Engineer: The target is the SLH domain-containing protein from Candidatus Carbobacillus altaicus.

Target sequence: MSGTSPGFFRPNDQVTREQAAIMIARAMNLKLPATPDAARATLAKVFVDTNQMNVYALPAIAAVYKAGLMEGSPLDPNAKKTMYAFNPRASITRAEMAVILQKMMIQMKKLPKQ

Starting nanobody, numbered sequentially: QVQLQESGGGLVAAGGSLRLSCAASGNIIRLFDFGWYRQAPGKERELVASISTRGITNYADSVKGRFTISRDNAKNTVYLAMASLKPEDTAVYYCAAFLGLYSPSNRLIGGFVDYWGQGTQVTVSS

This is the structural model for those sequences.
Amino acid sequence: MSGTSPGFFRPNDQVTREQAAIMIARAMNLKLPATPDAARATLAKVFVDTNQMNVYALPAIAAVYKAGLMEGSPLDPNAKKTMYAFNPRASITRAEMAVILQKMMIQMKKLPKQ
Amino acid sequence: QVQLQESGGGLVAAGGSLRLSCAASGNIIRLFDFGWYRQAPGKERELVASISTRGITNYADSVKGRFTISRDNAKNTVYLAMASLKPEDTAVYYCAAFLGLYSPSNRLIGGFVDYWGQGTQVTVSS
Repeated sequence: MSGTSPGFFRPNDQVTREQAAIMIARAMNLKLPATPDAARATLAKVFVDTNQMNVYALPAIAAVYKAGLMEGSPLDPNAKKTMYAFNPRASITRAEMAVILQKMMIQMKKLPKQ
Repeated sequence: QVQLQESGGGLVAAGGSLRLSCAASGNIIRLFDFGWYRQAPGKERELVASISTRGITNYADSVKGRFTISRDNAKNTVYLAMASLKPEDTAVYYCAAFLGLYSPSNRLIGGFVDYWGQGTQVTVSS
């Protein structure tokens, strides 16, 4: 071990999209749905893969989606209406994280300072 | 553009103290957890202390009781107070801003490190 304590992580470790949702919802102090079931019900209207989301991630995914901070991929990008895949187990890319961070910074400029 | 700038490093005798500062550009300190990493010659960079947006701290065992991390959101600055310094603490110290992943017991178990400072040298003479 490189001298790290428990909970230490290396730069550039892979982060899944559902883990990113948890981290983002915490950082932005987003209001979460009251229960995982409520979160799943909301997400199932949009995403086809809610059964692949860990139960503990459901409230965070619903919150970041509602806040416009994370999006899914359309199943049919050429259709006028389509369902989306969230891809909760996929690794988040550096490009996607950069876009999310920019959105977070924009939203934070609109908040009153504490 | 998030930029981090460390200061406060230098040469200090064993048993001495230093206080490192990390100034974050912009008004974005409230979005990130912060950590101090160090890298000694020939060794991998290691996290020595971190502080969440909510003030939850984590420390490497090698520095517990000697180092204290803190943040001042109004000044956009993170600090590392280092006491009882040992020659083994000699390293380049880096400030990092990241999004942390925490266990239910608030232990840092992962995350994404997105921004790094340039580093400041700390040298502890025997």

Analyst: Every structure and binding outcome here comes from prediction, and none from measurement.

Engineer: What happens with R54V+F98I, in the binder's CDR2 and CDR3?

Analyst: Predicted affinity falls sharply, and no reliable pose emerges. Binder R54 sits near the like charge of target R26, while F98 rests against target F9. Losing that aromatic pairing may outweigh any relief from repulsion, but the two replacements aren't separated.

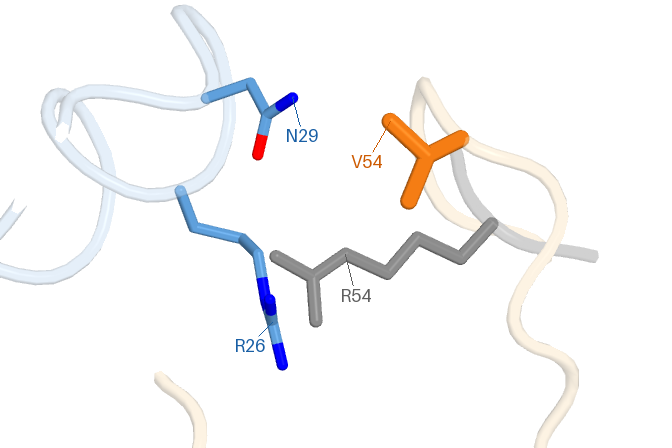
R54V with target R26 and N29, showing the old side chain in gray, the new in orange and target residues in blue. The close-ups each come from a single predicted structure, whose polar contacts are dashed; the description keeps to bonds found in a majority of the models.

Engineer: And F112E, in CDR3?

Analyst: It is predicted to impair binding severely, leaving the placement uncertain. The original ring lies against target V15 and M97, nonpolar neighbors that probably cannot compensate for burying a charge.

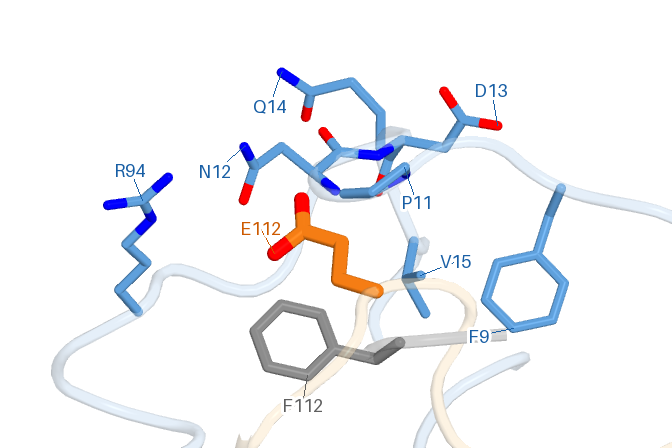
F112E laid onto the earlier pose, with target F9, V15 and R94.

Engineer: What about D114L, further along that loop?

Analyst: Predicted affinity rises greatly, making this the current lead. Both side chains touch target L101, but leucine offers it hydrocarbon in place of a carboxylate, likely a much better match. Binder F112 also gains contact with target I92.

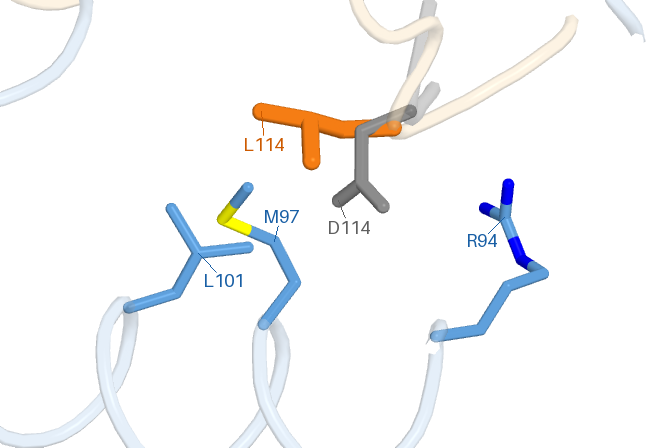
D114L with target R94, M97 and L101.

Engineer: How does L31I+Y102F fare, in CDR1 and CDR3?

Analyst: Predicted binding is essentially unchanged, so neither is kept. Binder L31 touches target A27, M104 and M108, whereas isoleucine retains only M108. The ring at 102 lies against target R26 with or without its hydroxyl.

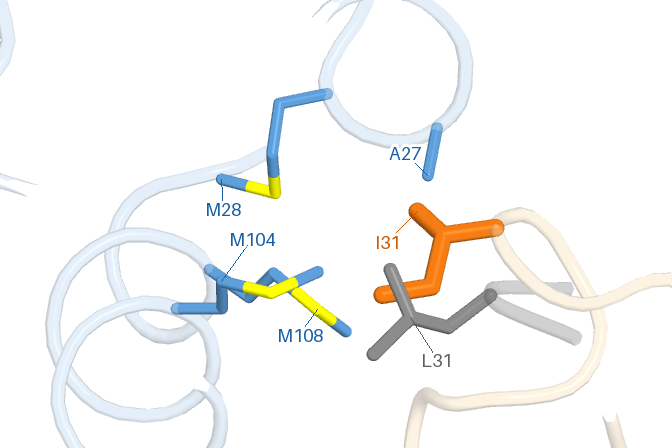
L31I with target A27, M104 and M108.

Engineer: What does R107A do in CDR3?

Analyst: It leaves predicted affinity about level and isn't adopted. Neither side chain makes lasting contact with the target. A salt bridge between binder D33 and target R26 disappears, at no evident cost.

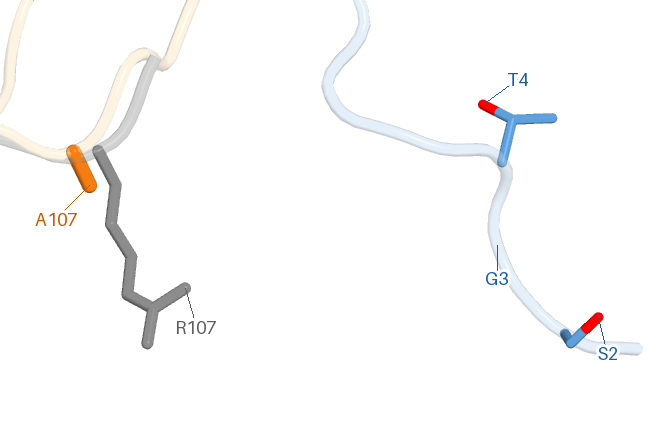
R107A with target S2, G3 and T4.

Engineer: Suppose CDR3 takes G100T.

Analyst: That is predicted to diminish binding. Glycine only grazes target M23, while threonine contacts target F9 and hydrogen-bonds to R26. Binder P104 also meets target Y56, but binder F112 loses target I92. Despite the added contacts, the loop may fit better with glycine's small size and flexibility.

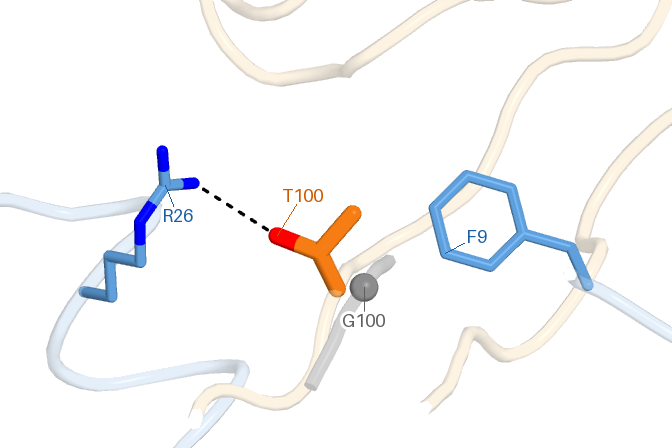
G100T with target F9 and R26.

Engineer: What comes of L31T+Y115F, in CDR1 and CDR3?

Analyst: The pair is predicted to boost binding and becomes the current lead. Threonine keeps target A27 and M108 but gives up M104, which binder F32 picks up as the pose shifts. Y115 only brushes target L101 and M105, whereas phenylalanine settles against that leucine. The less polar ring may suit this surface, though either replacement could be responsible.

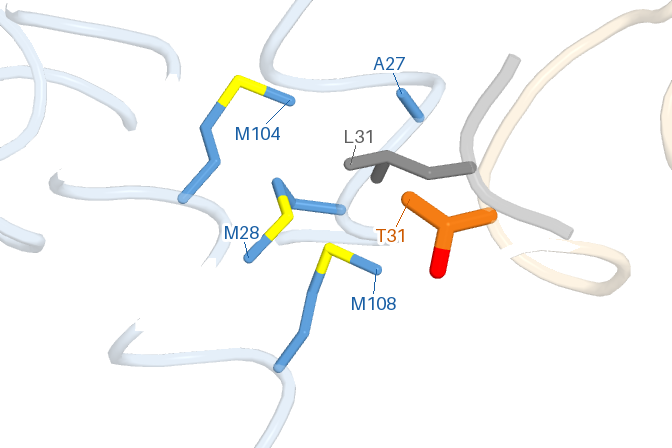
L31T with target A27, M104 and M108.

Engineer: And L101F+L114I, both in the binder's CDR3?

Analyst: Predicted affinity falls. Phenylalanine adds target I22 to the leucine's contacts with Q19 and M23, but at 114, isoleucine keeps target L101 and loses M97. Binder F32 gains target M105, while binder I28, L47 and F115 lose target M105, F9 and L101, respectively. The altered shapes may loosen the wider fit.

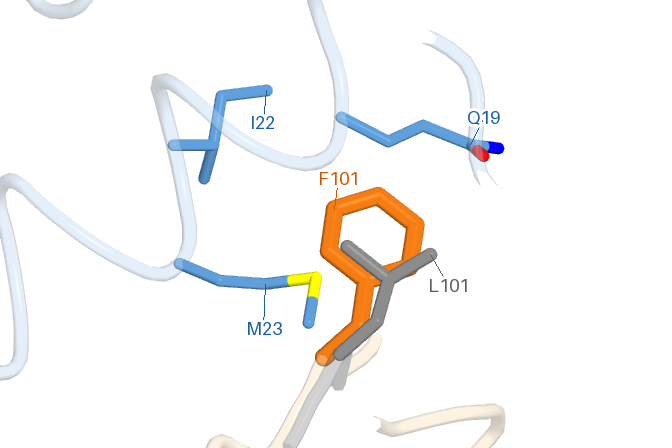
L101F with target Q19, I22 and M23.

Engineer: What about T53Q+Y102F, in CDR2 and CDR3?

Analyst: This variant is predicted to improve binding and takes over as the current lead. T53 has no consistent partner, but the longer glutamine reaches target A27, touching it and hydrogen-bonding to its backbone. F102 stays against target R26, as tyrosine does. The new hydrogen bond is a plausible cause, although T53Q never appears alone.

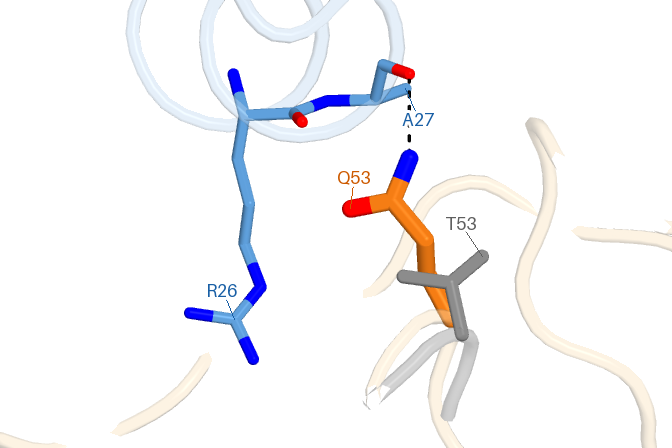
T53Q with target R26 and A27.

Engineer: How does L114N compare?

Analyst: Predicted affinity drops steeply, with no dependable pose. Leucine lies against target M97 and L101. Asparagine is similar in size but polar, like the original aspartate, which suggests this site needs a hydrophobic side chain.

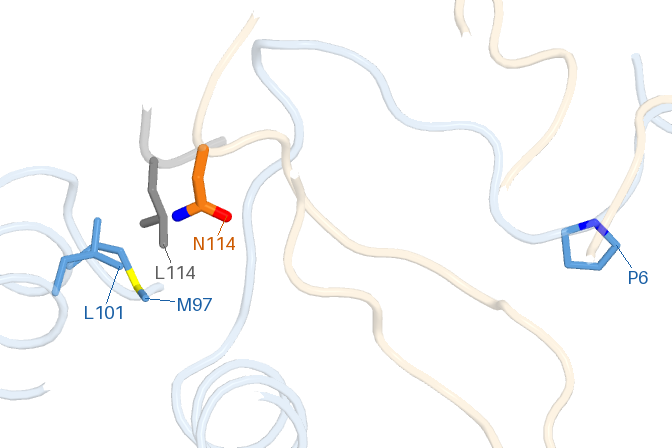
L114N with target P6, M97 and L101.

Engineer: What happens with R54K+F102L?

Analyst: It is predicted to impair binding. Unlike arginine, lysine at 54 stays clear of target R26, while leucine at 102 still touches it. Binder D33 gains a salt bridge to R26, and G100 a backbone hydrogen bond. Those gains don't explain the decline; possibly a flat ring suits arginine better than leucine does.

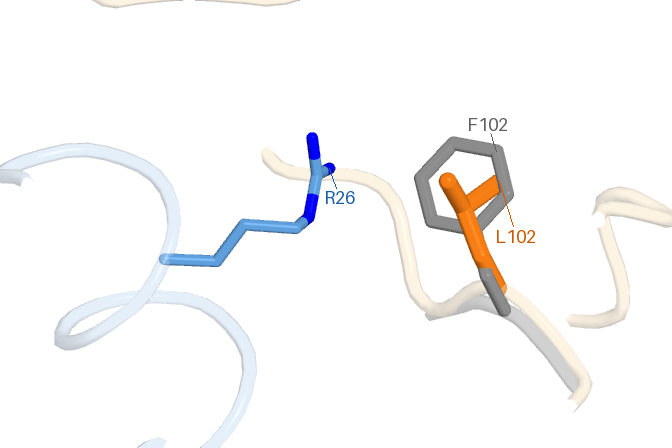
F102L with target R26.

Engineer: And R30S+F112Y, in CDR1 and CDR3?

Analyst: Predicted affinity hardly moves, so the current lead stays. Serine loses the arginine's contact with target Q114. Tyrosine keeps the phenylalanine's contacts with target P6, G7, F8 and M97, but drops V15, I92 and R94. In possible compensation, binder F32 gains target M105, and W116 hydrogen-bonds to the backbone of target S5.

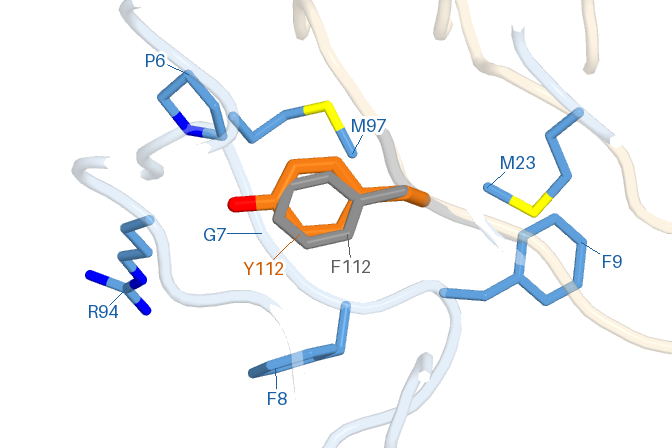
F112Y with target P6, G7, F8 and M97.

Engineer: What is the result of T31W+V113F, in the same two loops?

Analyst: The pair is predicted to diminish binding greatly. Tryptophan keeps target M108 but trades A27 for L111. Phenylalanine keeps target F9 and adds P11, but valine's backbone hydrogen bond with target G7 gives way to one with R94. The pose shifts, and binder I28 loses target M105 and M108, while F32 loses M104. One or both rings are probably too bulky.

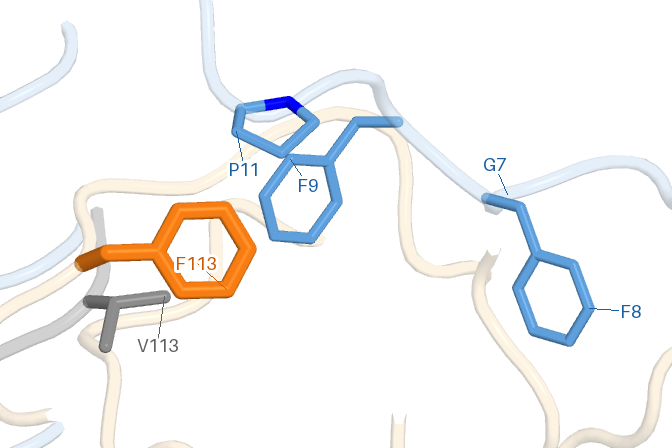
V113F with target G7, F8, F9 and P11.

Engineer: What about L99K+F102T, within CDR3?

Analyst: Predicted affinity plunges, and the binder has no convincing placement. L99 normally sits against target M23 and M97, and F102 against target R26. Putting a charge between methionines and removing the ring could each be costly.

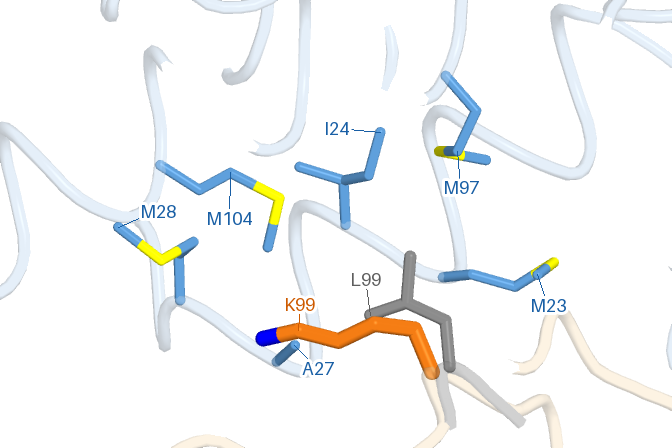
L99K laid onto the earlier pose, with target M23, A27, M97 and M104.

Engineer: How does Q53D+L99F do?

Analyst: It is predicted to impair binding heavily. Aspartate gives up glutamine's hold on target A27 for a salt bridge with R26, which binder D33 also forms. Phenylalanine adds target A27 and M104 to M23 and M97. However, binder R30, F32 and F112 lose target Q114, M104 and I92, respectively. The larger ring may displace its neighbors, or the lost glutamine may matter more.

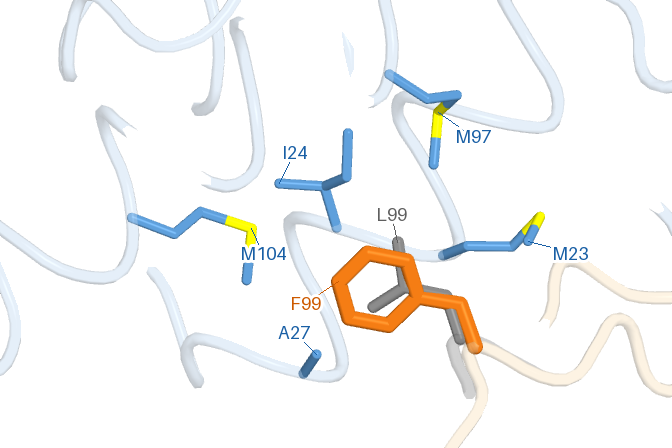
L99F with target M23, A27, M97 and M104.

Engineer: And G111M, in CDR3?

Analyst: Predicted binding holds roughly steady, and it isn't carried forward. Glycine makes a backbone-to-backbone hydrogen bond with target F9. Methionine merely skims target N12, V15 and M23, and binder F98 loses target F9. The contacts don't explain why those losses cost so little.

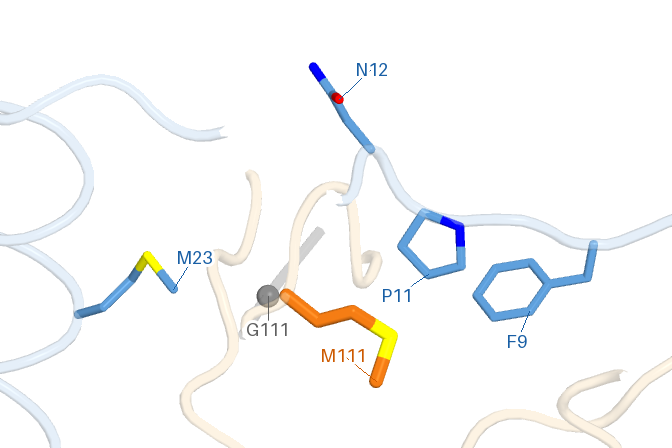
G111M with target F9, N12 and M23.

Engineer: What does F102G do?

Analyst: Predicted affinity falls a long way. Glycine scarcely reaches target R26, where the ring rested. The pose shifts, and binder L47 and F98 both lose target F9. Binder R54 leaves R26, while D33 and the G100 backbone bond to it, apparently a poor substitute. Since this replacement stands alone, it supports a role for the ring in holding the pose, though glycine may also loosen the loop.

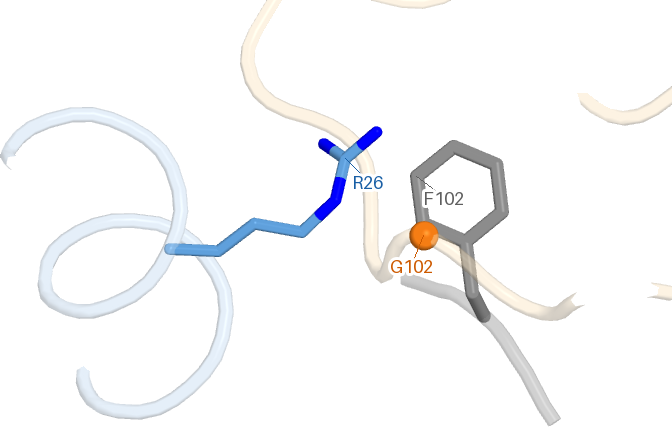
F102G with target R26.

Engineer: Which design comes out best overall?

Analyst: The one carrying L31T+T53Q+Y102F+D114L+Y115F. It has a confidently modelled interface and is predicted to bind far better than the starting nanobody.

Its sequence: QVQLQESGGGLVAAGGSLRLSCAASGNIIRTFDFGWYRQAPGKERELVASISQRGITNYADSVKGRFTISRDNAKNTVYLAMASLKPEDTAVYYCAAFLGLFSPSNRLIGGFVLFWGQGTQVTVSS

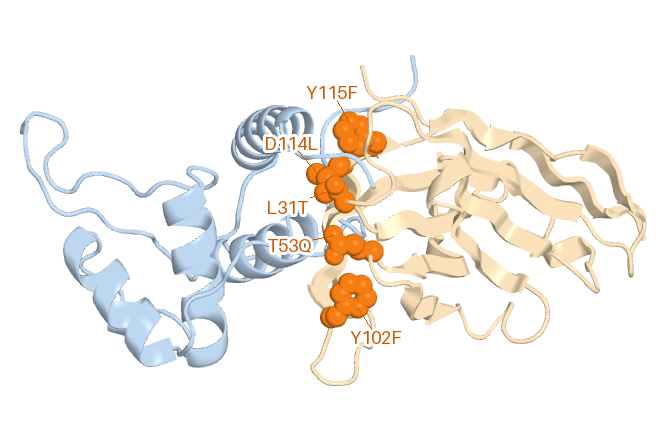
The final complex, with the target pale blue, the binder pale orange and side chains that differ from the start as orange spheres.

Engineer: So what does this target want from a binder?

Analyst: The predictions favor well-fitted hydrophobic side chains, mostly from CDR3. The clearest preference is leucine at binder 114, against target M97 and L101, with F115 alongside. Binder 112 suits an aromatic ring between the target's P6–F8 loop and M97. Binder L99 and L101 cover target M23, while L47, F98, L108 and V113 surround target F9. The backbones of binder G111 and V113 hydrogen-bond to that same target loop.

In CDR1, binder I28, a compact T31 and F32 together cover target M104, M105 and M108. Nearby, the predictions favor a ring at binder 102 against target R26, and probably glutamine at 53, reaching the backbone of target A27.

They disfavor a charge at binder 112, polar residues at 114, threonine at 100 and removing the side chain at 102. Lysine at 99 and added bulk at 31, 99, 101 or 113 also look unfavorable, though that evidence comes only from paired replacements. Extra salt bridges to target R26 show no predicted benefit in these variants, so preserving the hydrophobic fit takes priority.